# A nanobody against a Pseudomonas heme-binding protein

The target is a heme-binding protein from Pseudomonas: MKTKRVLGLADAELMLVASMEKATRENWKVSMAVVDEAGCLMTFRKLDGASVSSVQTAIEKARSAAVTRRPTKFFEDMVAEGRSGASMIHGVFPIEGGLPIVVEGEVVGGFAVSGLRSQLDIVLVETGLQALAAHQER

The starting nanobody, numbered sequentially along the chain: EVQLVESGGGLVQPGRSLTLSCAASGFILSKHITGWYRQAPGKQRELVAAILLDVTDYADSVKGRFTISRDNAKNSIYLQMNSLRPEDTALYYCAAFDYQRLKLYWGQGTQVTVSS

This is the structural model for those sequences.
Amino acid sequence: MKTKRVLGLADAELMLVASMEKATRENWKVSMAVVDEAGCLMTFRKLDGASVSSVQTAIEKARSAAVTRRPTKFFEDMVAEGRSGASMIHGVFPIEGGLPIVVEGEVVGGFAVSGLRSQLDIVLVETGLQALAAHQER
Amino acid sequence: EVQLVESGGGLVQPGRSLTLSCAASGFILSKHITGWYRQAPGKQRELVAAILLDVTDYADSVKGRFTISRDNAKNSIYLQMNSLRPEDTALYYCAAFDYQRLKLYWGQGTQVTVSS
């Protein structure tokens, strides 16, 4: 039998708070989602003014990152290179904005943002992940 | 192997300027949050400035005086420090965040001392 570390709710909230503070400073209107390693939603924020489409999109990006263990951009790039079948892979959401949460080489969840240009969505995701990394150094 | 090497620290008088540089090897800075932190004696390390995709963030105490920039061709970041104050005296660290490993990489630090 194998033991593993799992993402706790406190960890998920820490990431969301950091990303939400950055989004607020920039006046960016987004939805953000954290899922566990199975792609189950742990926590979510829809900032005031975020588009309705950003809600489910953030959740799907986070799920895709967790279950595929890849950035959502990985599959977006495959489609752009002409491998359109990548969009039909179960669990894939092929739009940049989601990253796997990796601890000691293991994916423990997914974190995603939607509502901006996809490169800016990733700025917010990296902001939250950096906050988690800094917290773990303590 | 990731290495971050800071340079440009020194002793300066209040009101003067300094430019810090950080060159990276083994890591592409433009794809990751990178920036500058500082630690004064007896204090915790604090963020000074960060950058990703030309999006910046600054500590309130340095806004309007400090500017972070990135040169992708040199795989380097810089911190332009104007109107230096004695309160800016600290050891300044370059840092880069690797989201794939959930790890912060740190340089050795460069000392900035602002005094008469």

All structures and binding effects here come from computation, not measurement.

## CDR2 and its neighbouring loops

Would I regret ordering L53Y+Q100T, given that binder Leu53 rests against target Gln119 and binder Gln100 grazes target Val102?

No, predicted binding improves, and this variant becomes the parent, the design that new mutations build on. Both new residues keep the old partners, so the contacts explain neither the gain nor which mutation supplies it.

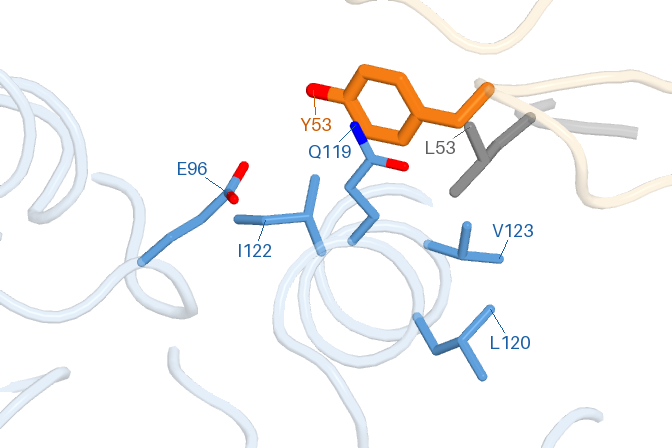
L53Y, with the old side chain gray, the new one orange, and target residues including Gln119 and Ile122 blue. Dashes in these pictures mark polar contacts in a single prediction; a bond that most other predictions lack is treated as absent in the text.

Binder Val55 touches target Trp28 and Val123. Does V55D raise, lower or preserve binding?

It raises predicted binding and is carried forward. Asp55 leaves Trp28, keeps Val123 and forms a salt bridge with target Lys22, which probably outweighs repulsion from nearby target Glu26.

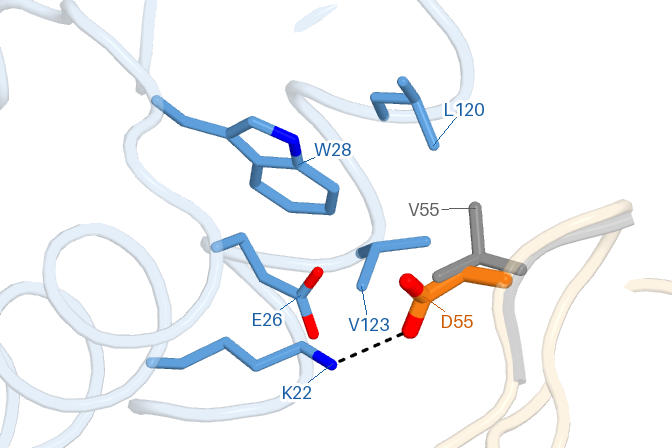
V55D with target Lys22, Glu26, Trp28 and Val123.

How does Y99R, replacing a tyrosine that lies against target Leu99 and Glu126, affect recognition?

Modelled recognition suffers, so the parent stays. Arg99 keeps both partners and adds a salt bridge to Glu126, but that pairing may not repay the cost of drawing a charged group out of water.

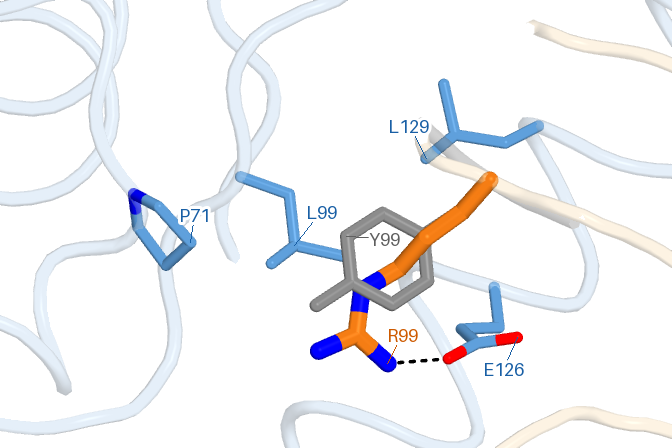
Y99R with target Leu99 and Glu126.

Binder Ile33 touches target Glu126 and makes a backbone hydrogen bond to it, while binder Tyr53 now meets target Gln119 and Ile122. What does I33N+Y53L do to affinity?

It sharply reduces predicted affinity, and both mutations are dropped. Asn33 trades its Glu126 contacts for a hydrogen bond to target Gln130, and Leu53 loses Ile122. Poorer packing at either site could be responsible.

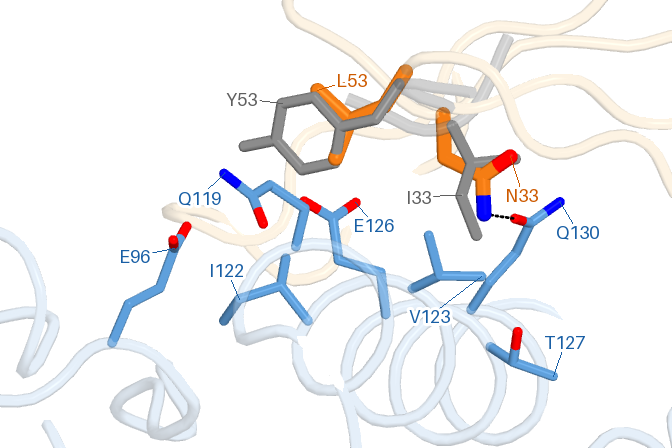
I33N+Y53L with target Gln119, Ile122, Glu126 and Gln130.

Binder Leu52 sits against target Ile122, Val123 and Glu126, and binder Tyr53 against target Gln119 and Ile122. Which binds more strongly, L52F+Y53K or the parent?

The parent is predicted to, and it stays. Both new residues keep those partners, and Lys53 adds a salt bridge to target Glu96. However, binder Ile33 loses its backbone hydrogen bond, perhaps because the bulkier Phe52 shifts the fit, though either mutation could be at fault.

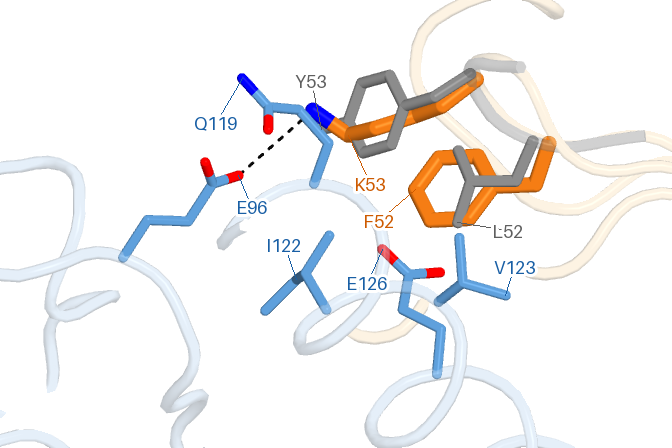
L52F+Y53K with target Glu96, Gln119, Ile122 and Glu126.

## CDR3, CDR1 and the target helix around Gln130

Binder Phe97 contacts target Leu129, Gln130 and Ala133, and binder Leu102 contacts target Leu129, Leu132 and Ala133. Is F97L+L102M an order I'd regret?

Not really: computed binding is about the same, and the parent is retained. Leu97 loses Ala133, while Met102 adds target Ile101. This largely nonpolar patch seems to tolerate other hydrophobic side chains, although opposing effects might be cancelling.

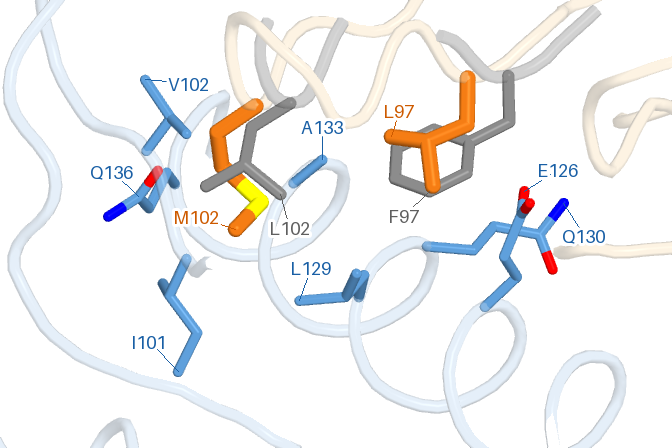
F97L+L102M with target Ile101, Leu129, Gln130 and Ala133.

Y53F+F97K alters the binder's ring on target Gln119 and Ile122 and replaces the one on target Leu129, Gln130 and Ala133. Does binding rise, fall or hold?

Predicted binding falls steeply, and the variant is discarded. It cannot be placed reliably on the target, so its contacts are unknown. A lysine charge on a nonpolar patch seems a likelier cause than a missing hydroxyl, but the two are not separated.

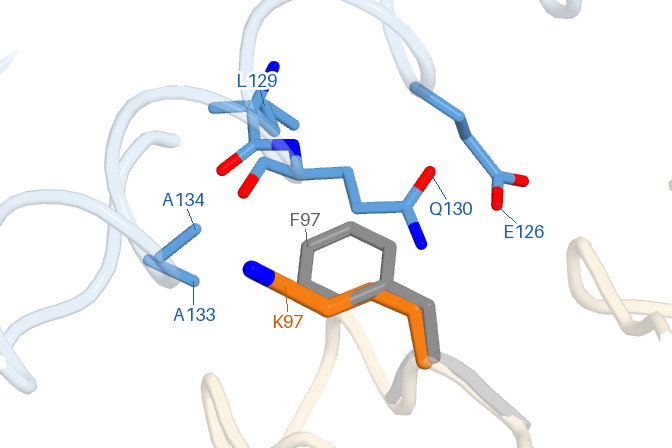
F97K, with the variant overlaid on the parent's pose, near target Leu129, Gln130 and Ala133.

Binder His32 only brushes target Glu126, while binder Tyr99 leans on it and on target Leu99. What happens to recognition with H32Y+Y99S?

Predicted recognition is essentially unchanged, and the parent stands. Tyr32 finds no lasting partner, Ser99 hydrogen-bonds to Glu126, and binder Ile33 shifts from Glu126 to target Gln130. The ring at 99 may be dispensable, at least alongside Tyr32.

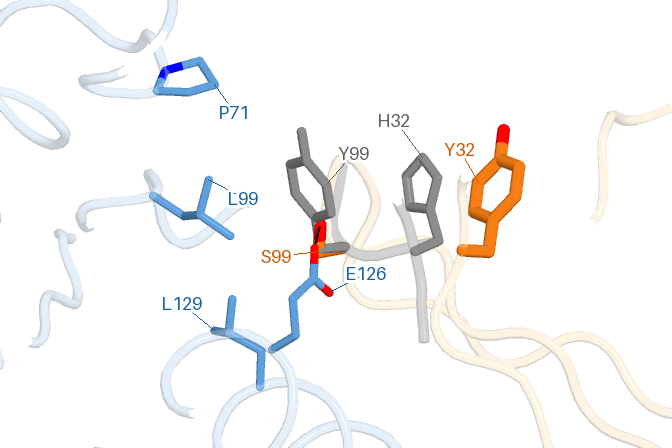
H32Y+Y99S with target Leu99 and Glu126.

Binder Asp54 scarcely reaches target Arg117, whereas binder Phe97 covers target Leu129, Gln130 and Ala133. What does D54N+F97H do to affinity?

It greatly reduces computed affinity, so neither mutation is kept. Asn54 has no stable contact, and His97 loses Ala133. Leucine at 97 has the same partners as histidine without such a drop, which hints that polarity matters, though the accompanying mutations cloud the comparison.

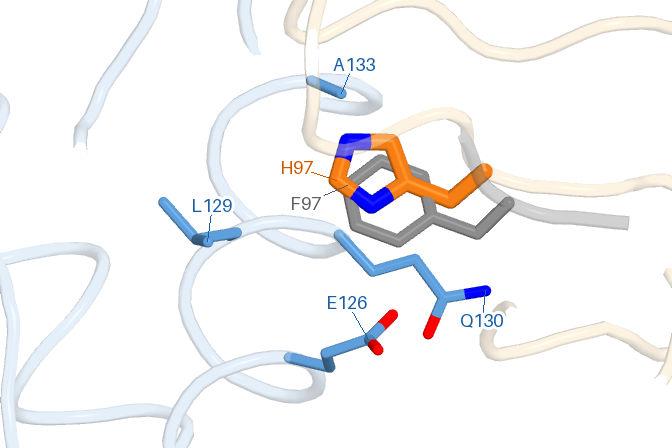
F97H with target Leu129, Gln130 and Ala133.

How does F97N alone, removing that same ring from target Leu129, Gln130 and Ala133, rank against the parent?

The parent is predicted to bind far more strongly and remains in place. Asn97 touches only Gln130. A small polar side chain apparently cannot supply the hydrophobic cover this patch favors.

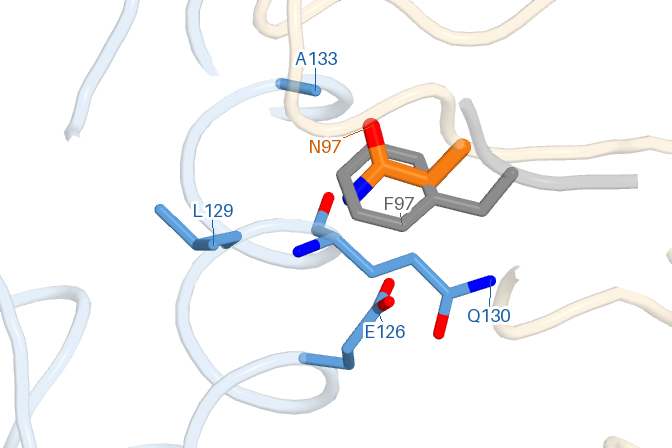
F97N with target Leu129, Gln130 and Ala133.

Binder Ile28 has no consistent target contact, while binder Ile33 holds target Glu126 through packing and a backbone hydrogen bond. Would I be sorry to order I28D+I33Y?

No, binding is expected to improve, and this variant becomes the parent. Tyr33 spreads across target Glu126, Thr127 and Gln130, and Gln44 in the binder's framework gains a hydrogen bond to target Arg138. Broader packing by the ring is a plausible cause, but Asp28, though it lacks a partner, may contribute.

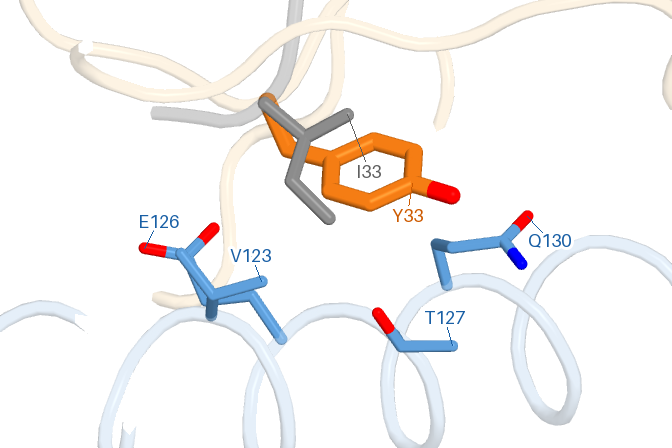
I33Y with target Glu126, Thr127 and Gln130.

## The CDR2 and CDR3 flanks

Binder Tyr53 touches target Gln119, and binder Asp55 pairs with target Lys22 while resting on target Val123. Does Y53V+D55M strengthen, weaken or preserve binding?

It severely weakens modelled binding and is set aside. Val53 makes no sustained contact, and Met55 lies against target Gln119 and Leu120. The salt bridge is gone, and binder Thr56 and Asp57 also lose contacts with Lys22, suggesting that the two mutations together loosen CDR2.

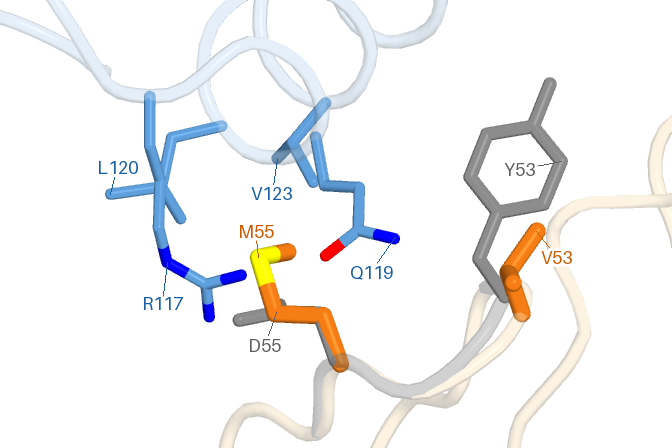
Y53V+D55M, with the parent overlaid on the variant's pose, near target Gln119, Leu120 and Val123.

With binder Tyr53 on target Gln119 and binder Leu102 on target Leu129, Leu132 and Ala133, how does Y53S+L102V change recognition?

Predicted recognition suffers badly, so the parent stays. Ser53 hydrogen-bonds to Gln119, and Val102 keeps all three partners while adding target Ile101 and Val102. Binder Gln44 loses target Arg138, but the contacts hardly explain so large a drop. The smaller side chains may fill the space less well.

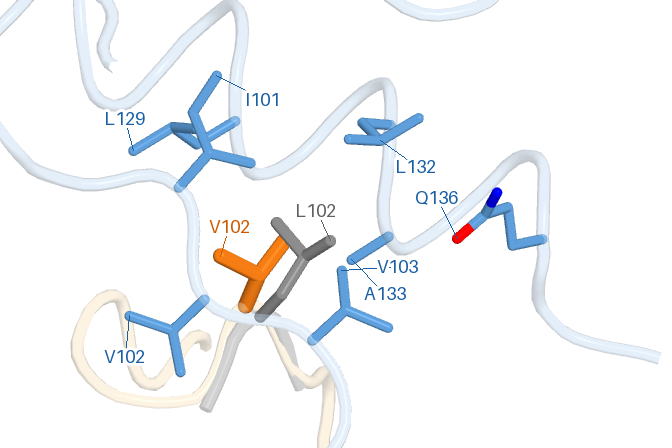
Binder L102V with target Ile101, Val102, Leu129, Leu132 and Ala133.

Binder Leu104 lies over target Ala133 and Ala134. What does L104V do to affinity?

It cuts predicted affinity sharply and is not adopted. Val104 loses both alanines and merely skims target Glu137, and binder Gln44 parts from target Arg138. Valine is probably too short, and a new salt bridge between binder Asp54 and target Arg117 does not compensate.

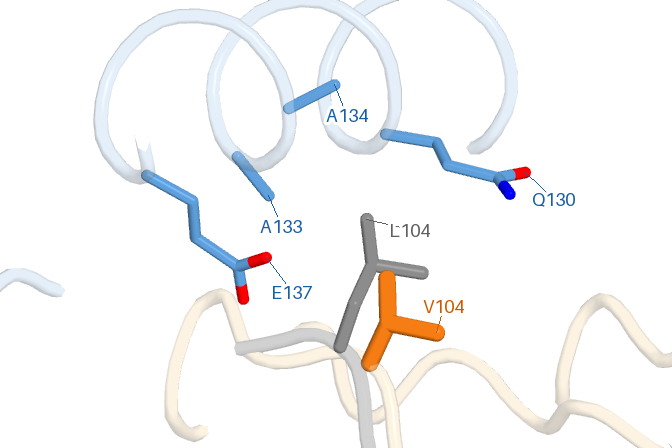
L104V with target Ala133, Ala134 and Glu137.

Binder Leu52 presses against target Val123 and Glu126. Which holds the target more tightly, L52V or the parent?

The parent does in the prediction, so leucine stays. Val52 keeps only Val123, and binder Tyr99 also loses Glu126. The lost packing seems to outweigh new hydrogen bonds from binder Tyr33 to target Glu126 and Gln130.

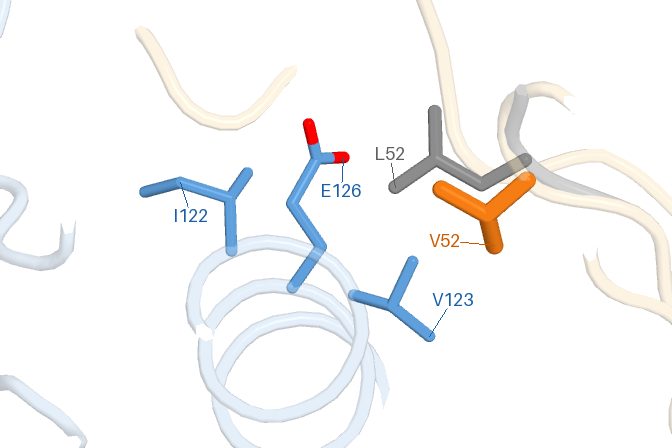
L52V with target Ile122, Val123 and Glu126.

Binder Asp57 forms salt bridges with target Lys22 and Arg25, yet sits near the negative charge of target Glu26. Would I regret ordering D57S?

Probably: predicted binding gets much worse, and aspartate is retained. Ser57 offers only a hydrogen bond to Lys22. The two salt bridges appear to be worth far more than any relief from repulsion.

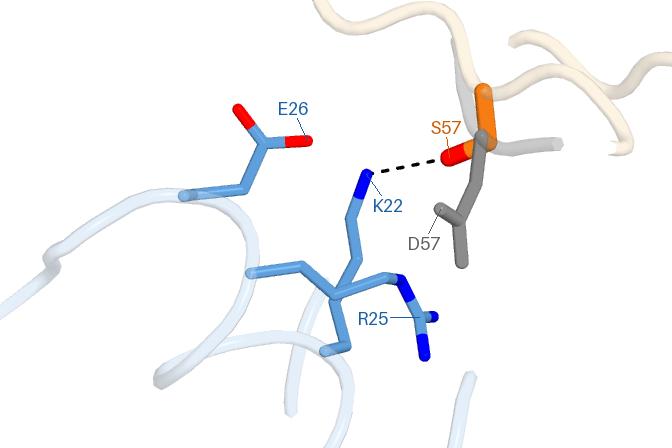
D57S with target Lys22, Arg25 and Glu26.

Does L104M, replacing the leucine on target Ala133 and Ala134, raise, lower or preserve binding?

It lowers computed binding, and the parent stays. Met104 settles on target Gln130 instead, and binder Gln44 again loses target Arg138. Valine and methionine are both hydrophobic, so leucine's shape probably matters here.

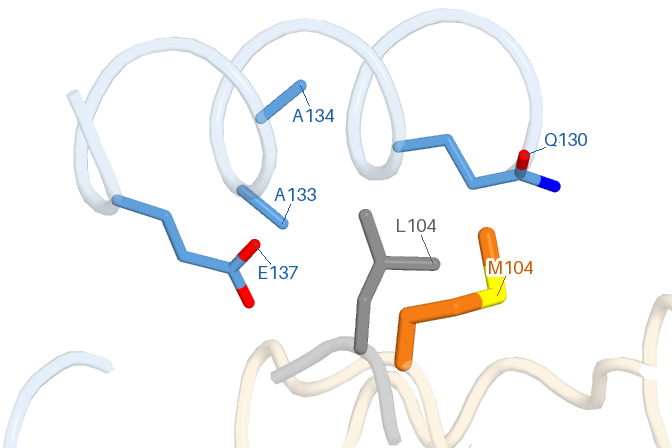
L104M with target Gln130, Ala133 and Ala134.

## The whole interface

The best design carries I28D+I33Y+L53Y+V55D+Q100T. It is predicted to bind far better than the starting nanobody, with a confidently modelled interface.

Its sequence is: EVQLVESGGGLVQPGRSLTLSCAASGFDLSKHYTGWYRQAPGKQRELVAAILYDDTDYADSVKGRFTISRDNAKNSIYLQMNSLRPEDTALYYCAAFDYTRLKLYWGQGTQVTVSS

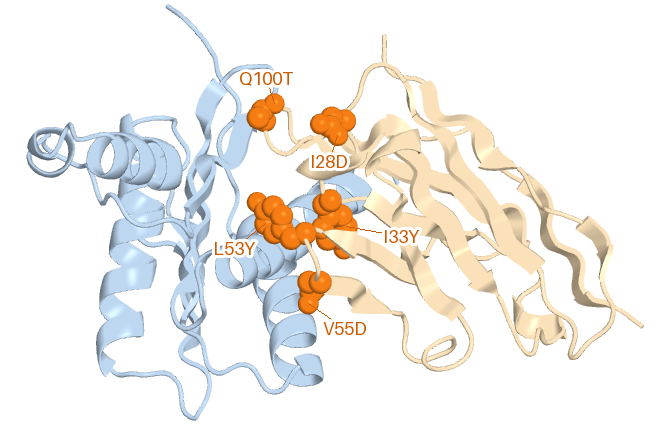
The final complex, with the target pale blue, the binder pale orange and the side chains that differ from the start as orange spheres.

What does this target want from a binder?

The predictions favor close packing along the target helix from Gln119 to Glu137. On the binder, that means a sizeable hydrophobic residue at 97 against target Leu129 and Ala133, supported by Leu102, with leucines at 52 and 104. Tyrosines at binder positions 33 and 53 also look favorable, though each arrives with a second mutation. Framework Tyr37, Gln44 and Trp106 add hydrogen bonds to target Gln130, Arg138 and Glu137, respectively.

They also favor aspartates at binder positions 55 and 57, both pairing with target Lys22 and the latter with target Arg25 as well.

The predictions argue against polar or charged residues at binder position 97, valine at 52 or 104, methionine at 104, arginine at 99 and removal of either aspartate. Outside the target's Lys22 and Arg25 patch, an added salt bridge is not enough to improve predicted binding in any of these variants.